Q: The target is dTDP-4-dehydrorhamnose reductase from Gammaproteobacteria: MKIVVIGKSGQLAQELQHLLPESASFLGRKDIDLTDYDRLSSTLDTLAPQVIINASAYTAVDKAESEPKAARLINTQGVENLARYCKAADAFMVHVSTDYVFNGHKGVPYTPDDAIEPQGVYGKTKADGEKALLELLPQQSCLLRTAWVYSVHGNNFVKTMLTLMDTKPQLGVIDDQIGTPTWARGLAEACVFAAQNRTQGVYHWTDEGVASWYDFAHAIQELAVQKGLLETAIPIKPIPSSQYPTPAKRPHYSVLDKTATRATFSAITPRHWRTQLAEMLDAL

The starting design is a 63-residue minibinder: MKFLKKYEEENFTLYAFKDKDGDKVFFNKPKDGAQPPVMYAFKGDIEEQAKKVIEELKKIFSQ

A model of the two together, with the target as the first chain:
């Protein structure tokens, strides 16, 4: 099976490089132009993929508010062009989306069938990409919505906290935005499972459990001290998001329901987000 | 909170405030929205402390 991954340097793409065989190809921004279908098609024809995993995205949530065209080019047009290619080439597509497609007002975990009501430009561009994917590839795609991705790679909240906790006397962290931390390795395993089995449908992938950013920061410090990554703990102060106006609105509660995912991805054992965080910290 | 100063950088904005108790705080707001803003207190000269924090944040967000 020939697998091509769109993305090379991102967190998910780097975890996929660890899991996929050497026969898999990884295409970064210098390797493929997602905005030009003819060039995209020409590039992908040289590889003749049976499955495409789209691990690329414009992920600067707040920056998307001032750069809506740039966000749309990657998150909407790029996804549409990849889906057009897969349809023409009879290839399967695995695509990663976001909890930000939901408005955050439901108050219980969102199911794959819940209404799509994004509140910002980032969420809207991702939602429009989902629509294009599902219209073009209704039976040749796996759509995985995720949230709060971190890893040993790149920049993320875990590594930011470790640096600041080592150098600051105390921190304040938002406690009124609720989701689930997701280790990129587990998400990569889900992408590989979907690619190998051509798992069709819309699914949610996060680690198990629920957290605020404050709870996540607290767990990072507790585990990091226990593991010797930090010498001492510092005070962490919970703060309301209302004190920090951001360009993009963020959902207050965007926990994703994983009932269908557990049933379909049955070869992958669900793990609590604290367990996954502990394993990620060991891999640093 | 009473706004004191703003430092605009390529990948983040650093804000300085004075809280209700008179303590000074920095606000690190990443332009990459994958991370929430983070607050931390400081003491001493605002320009000297901001320079130190900006150098740390540049390493975090530029690497």
């Amino acid at each position: 099976m020939k697998i091509v991954v769109i993305g090379k340097s991102g967190q998910l793409a780097q975890e996929l490089q660890h899991l996929l065989p050497e026969s898999a190809s990884f295409l970064g921004r210098k390797d493929i132009d997602l905005t030009d279908y003819d060039r995209l098609s020409s590039t992908l024809d040289t590889l003749a993929p049976q499955v495409i995993i789209n691990a690329s995205a414009y992920t600067a949530v707040d920056k998307a508010e001032s750069e809506p065209k740039a966000a749309r080019l990657i998150n909407t047009q790029g996804v549409e062009n990849l889906a057009r290619y897969c349809k023409a080439a009879d290839a399967f597509m695995v695509h990663v989306s976001t909890d930000y497609v939901f408005n955050g007002h439901k108050g219980v975990p969102y199911t794959p069938d819940d209404a799509i009501e994004p509140q910002g430009v980032y969420g809207k561009t991702k939602a429009d990409g989902e629509k294009a994917l599902l219209e073009l590839l209704p039976q040749q795609s796996c759509l995985l919505r995720t949230a709060w991705v971190y890893s040993v790679h790149g920049n993320n909240f875990v590594k930011t906290m470790l640096t600041l906790m080592d150098t600051k006397p105390q921190l304040g962290v938002i406690d009124d935005q609720i989701g689930t931390p997701t280790w990129a390795r587990g998400l990569a395993e889900a992408c590989v499972f979907a690619a190998q089995n051509r798992t069709q449908g819309v699914y949610h992938w996060t680690d198990e459990g629920v957290a605020s950013w404050y709870d996540f920061a607290h767990a990072i410090q507790e585990l990091a001290v226990q593991k010797g990554l930090l010498e001492t703990a510092i005070p962490i102060k919970p703060i309301p998001s209302s004190q920090y106006p951001t360009p993009a609105k963020r959902p207050h509660y965007s926990v994703l329901d994983k009932t269908a995912t557990r049933a379909t991805f049955s070869a992958i054992t669900p793990r609590h987000w604290r367990t996954q965080l502990a394993e990620m910290l060991d891999a640093l | 909170m009473k706004f004191l100063k703003k430092y605009e950088e390529e990948n983040f904005t650093l804000y300085a405030f004075k809280d209700k108790d008179g303590d000074k705080v920095f606000f690190n707001k990443p332009k990459d929205g994958a991370q929430p803003p983070v607050m931390y207190a400081f003491k001493g000269d605002i320009e000297e402390q901001a320079k130190k924090v900006i150098e740390e944040l540049k390493k975090i967000f530029s690497q």

What is the site like?

A: It spans target helices bearing Phe157, Leu164 and Trp213, a strand around Gly172, and neighboring loops. All structures and binding changes here are computed, not measured.

Q: How do the binder mutations valine 38 to glutamate and glutamate 56 to threonine look for binding?

A: Poor; predicted binding deteriorates sharply, and no reliable pose emerges. Val38, on strand 4, normally nestles against target Met161, Leu164 and Leu171, while helical Glu56 forms a salt bridge with target Lys168. Burying a charge and removing that bridge could both hurt.

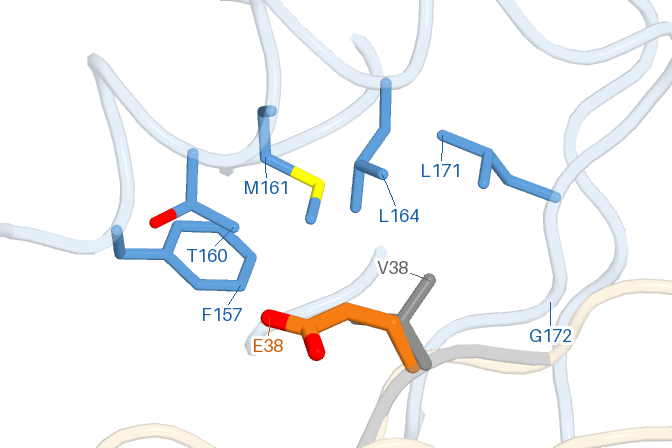
Valine 38 to glutamate, with the old side chain gray, the new orange, and target residues including Met161, Leu164 and Leu171 blue. Here and below, any dashes link polar atoms that lie close in one sampled model; the description keeps to bonds found in a majority of the models.

Q: Does it bind better with valine 38 to isoleucine?

A: No, the prediction is about the same, so the starting design remains our reference. Isoleucine meets the same hydrophobic residues, apparently gaining little from its extra carbon.

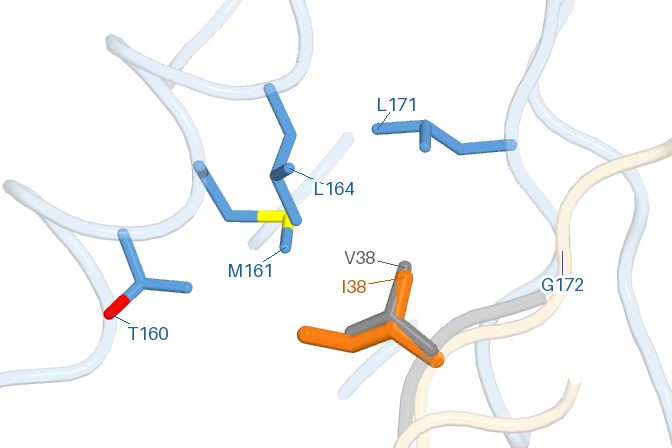
Valine 38 to isoleucine, beside target Met161, Leu164 and Leu171.

Q: Tell me whether proline 30 to leucine with leucine 57 to phenylalanine binds better or worse than the reference.

A: Worse, as modelled, with an uncertain pose. The original strand and helix residues only graze target Asp62 and Leu164, respectively, so contacts explain little.

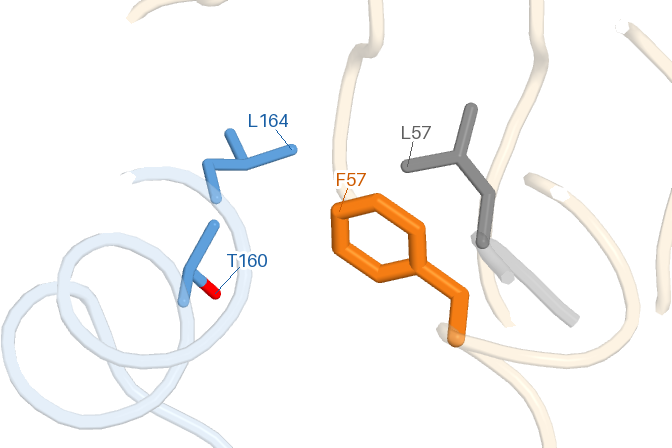
Leucine 57 to phenylalanine, near target Thr160 and Leu164.

Q: Tighter or looser after alanine 34 to leucine and proline 36 to leucine?

A: Much looser, by prediction, without a dependable pose. In this binder loop, Ala34 skims target Trp213, and Pro36 rests against target Phe157 and Trp213. Leucines may crowd the site or sacrifice proline's rigidity.

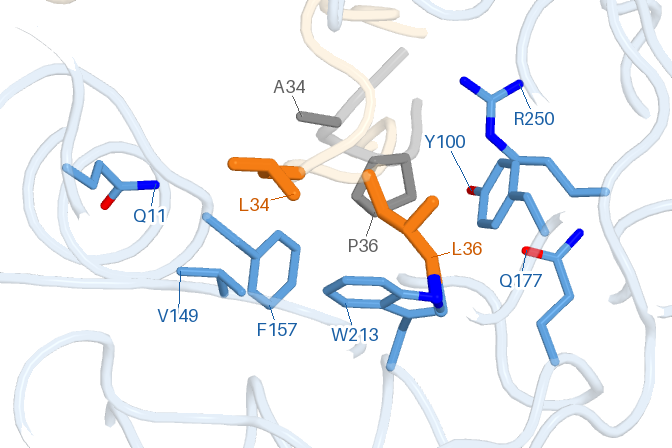
Alanine 34 and proline 36 to leucine, near target Phe157 and Trp213.

Q: How do lysine 24 to glutamate and methionine 39 to alanine look?

A: Unremarkable, with predicted binding essentially unchanged. Position 24, on strand 3, has no lasting contact either way. On strand 4, Ala39 loses packing against target Gly172 and Ile239 but keeps the backbone hydrogen bond to Gly172, which may matter more.

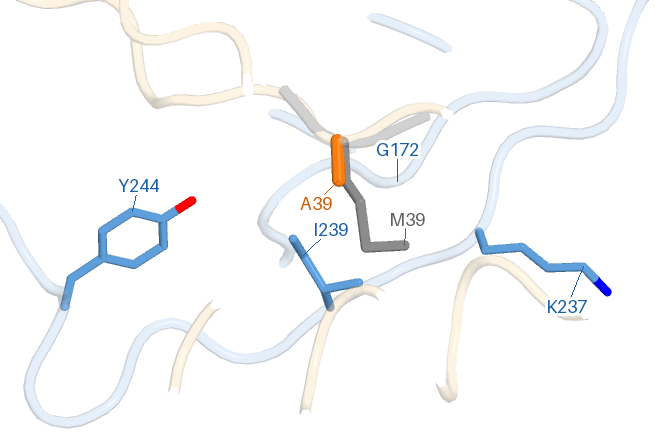
Methionine 39 to alanine, near target Gly172 and Ile239.

Q: Is binding better with lysine 31 to leucine and proline 36 to arginine?

A: No, it is predicted to be worse. In the binder loop, Leu31 sits more snugly against target Asp62 and Lys63. Arg36 retains proline's aromatic partners and hydrogen-bonds to target Tyr100, but approaches target Arg250, suggesting charge repulsion. Binder Gln35 and Val38 also lose some packing.

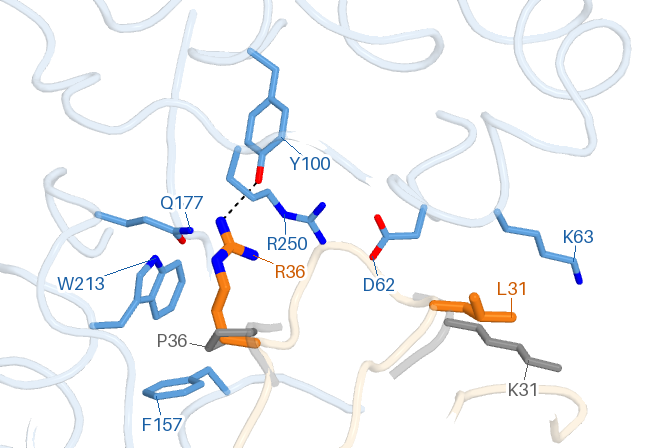
Lysine 31 to leucine and proline 36 to arginine, near target Asp62, Tyr100 and Arg250.

Q: Do proline 37 to tyrosine and glutamate 56 to valine leave binding better or worse?

A: Far worse in the prediction, with no trustworthy pose. The loop's Pro37 fits against target Ile174 and Tyr244, where tyrosine may be too bulky, and valine cannot keep the salt bridge to target Lys168. Either could be responsible.

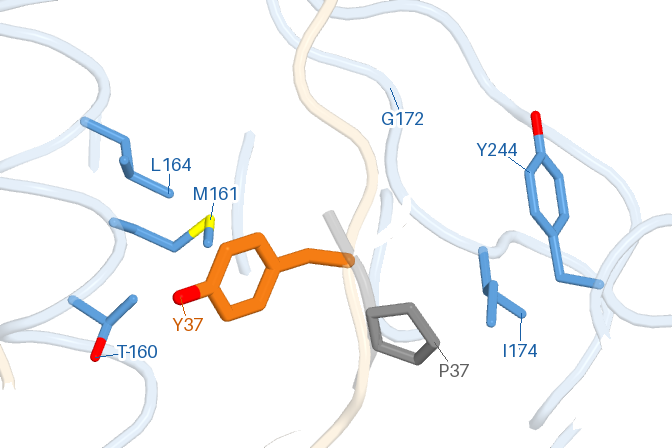
Proline 37 to tyrosine, near target Ile174 and Tyr244.

Q: Tighter or looser after asparagine 28 to tyrosine and lysine 29 to leucine?

A: Tighter, as computed, making this variant the reference. On strand 3, Tyr28 reaches target Thr160, whereas asparagine has no steady partner. Leu29 gives up the salt bridge to target Asp62 but still touches target Thr246. Binder Gly33 and Ala34 also engage target Val61. Added packing may help, though neither mutation is isolated.

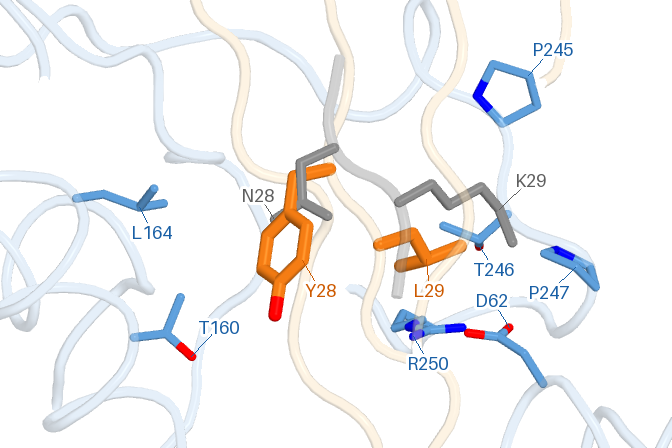
Asparagine 28 to tyrosine and lysine 29 to leucine, near target Asp62, Thr160 and Thr246.

Q: How do glycine 33 to alanine and glutamate 56 to lysine look?

A: Poor; expected binding falls steeply. Position 33 loses backbone hydrogen bonds to target Thr59 and Val61, perhaps because the loop needs glycine's flexibility. Lys56 trades the salt bridge with target Lys168 for contact with target Thr167.

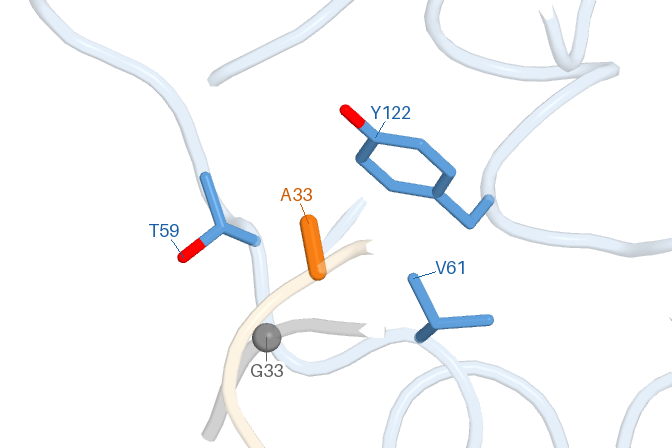
Glycine 33 to alanine, near target Thr59 and Val61.

Q: Does it bind better with alanine 34 to serine?

A: Yes, far better by prediction, and this becomes the reference. Alanine lies against target Val61 and Tyr100; serine merely brushes target Val149 and Trp213. The binder shifts, shedding some contacts while its Asn11 hydrogen-bonds to target Asn155 and its Tyr28 reaches target Leu164. The benefit plausibly comes from that repositioning.

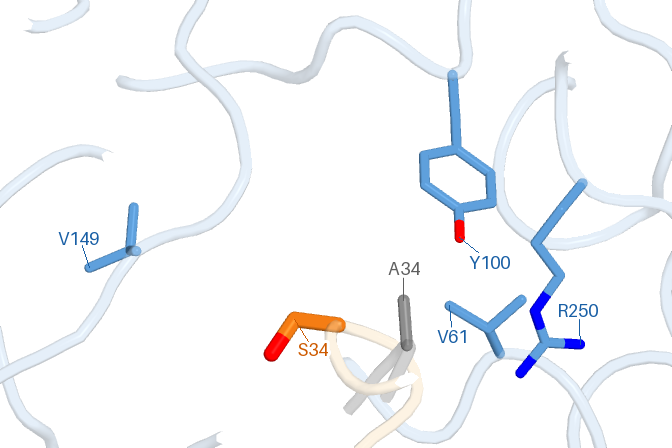
Alanine 34 to serine, near target Val61, Tyr100 and Val149.

Q: Tell me whether methionine 39 to leucine with lysine 52 to glutamate is better or worse.

A: Neither; modelled binding looks about equal, and the reference stands. Leu39 keeps the backbone bond to target Gly172 but loses contact with target Tyr244. Helix position 52 has no steady partner before or after.

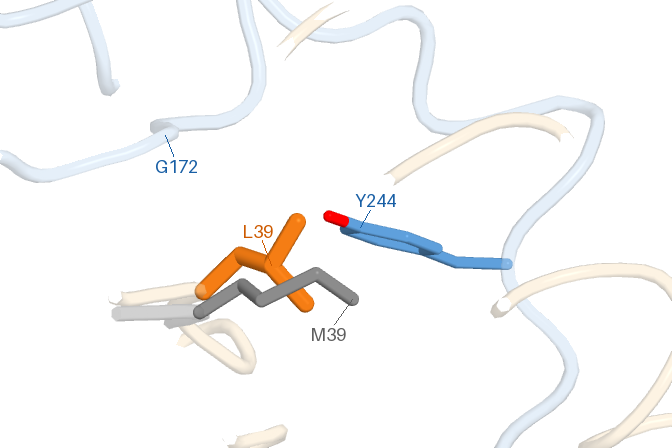
Methionine 39 to leucine, near target Gly172 and Tyr244.

Q: Tighter or looser after proline 36 to aspartate and valine 38 to isoleucine?

A: Much looser, the prediction says, with no settled pose. Since isoleucine alone is tolerated in the starting design, suspicion falls on aspartate, which puts a charge where proline meets target Phe157 and Trp213.

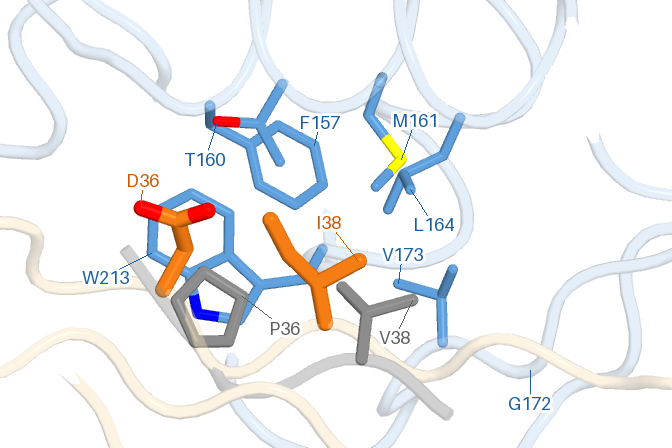
Proline 36 to aspartate and valine 38 to isoleucine, near target Phe157, Leu164 and Trp213.

Q: How does isoleucine 54 to lysine look?

A: Poor; predicted binding weakens greatly. Helical Ile54 leans on target Gln243 and Pro245, whereas lysine finds no stable partner. The pose shifts, separating binder Asn11 from target Asn155 and binder Tyr28 from target Leu164, which may account for the drop.

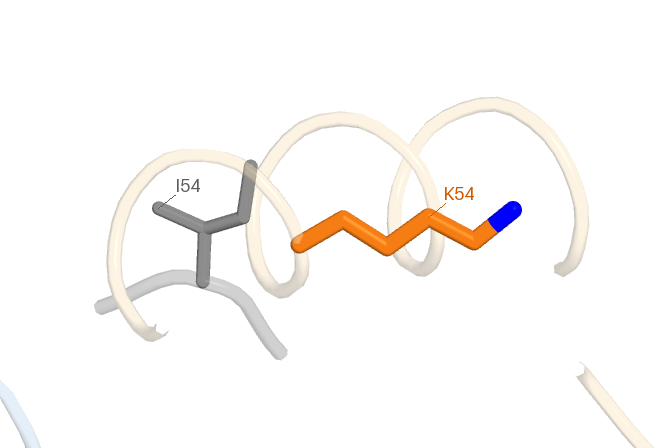
Isoleucine 54 to lysine, with the old binder overlaid on the new pose and no target residue close enough to draw.

Q: Does it bind better with methionine 39 to leucine and isoleucine 54 to lysine together?

A: Yes, predicted binding improves, and both are kept. Leu39 holds target Gly172 and Tyr244, while Lys54 lies along target Ser242, Gln243 and Pro245, presumably using its hydrocarbon stem. Binder Gln63 gains a hydrogen bond to target Thr246's backbone. Lysine's effect apparently depends on position 39, though the contacts don't reveal why.

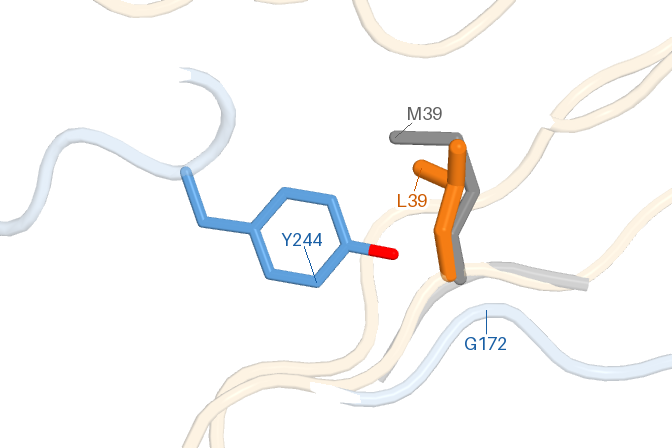
Methionine 39 to leucine, beside target Gly172 and Tyr244.

Q: Which design is best overall?

A: That variant, predicted to bind far better than the start, with a confidently modelled interface. It carries Tyr28, Leu29, Ser34, Leu39 and Lys54: MKFLKKYEEENFTLYAFKDKDGDKVFFYLPKDGSQPPVLYAFKGDIEEQAKKVKEELKKIFSQ

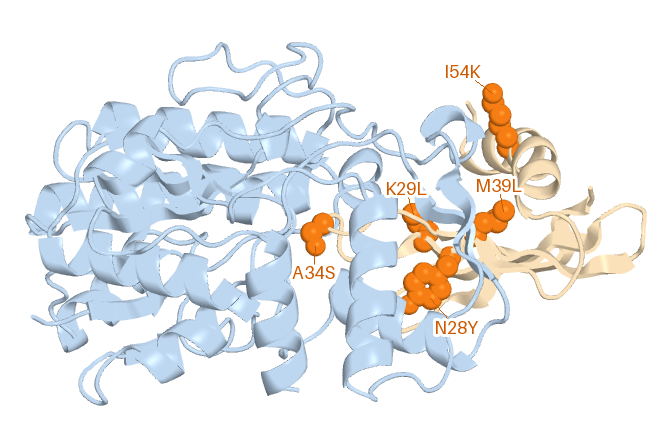
The final complex, with the target pale blue, the binder pale orange and mutated side chains as orange spheres.

Q: What does this target want from a binder?

A: The predictions favor a compact, nonpolar center: binder Pro36 against target Phe157 and Trp213, binder Pro37 against target Ile174 and Tyr244, and valine or isoleucine at 38 against target Met161, Leu164 and Leu171. Position 39 supplies backbone pairing with target Gly172 and tolerates several side chains.

Around that center, they favor binder Tyr28 with Leu29, a small polar serine at 34, and isoleucine at 54 or, better, lysine paired with Leu39. They argue against charge at 36 or 38, extra bulk in the 33–37 loop, and replacing Glu56, although those warnings all come from paired mutations.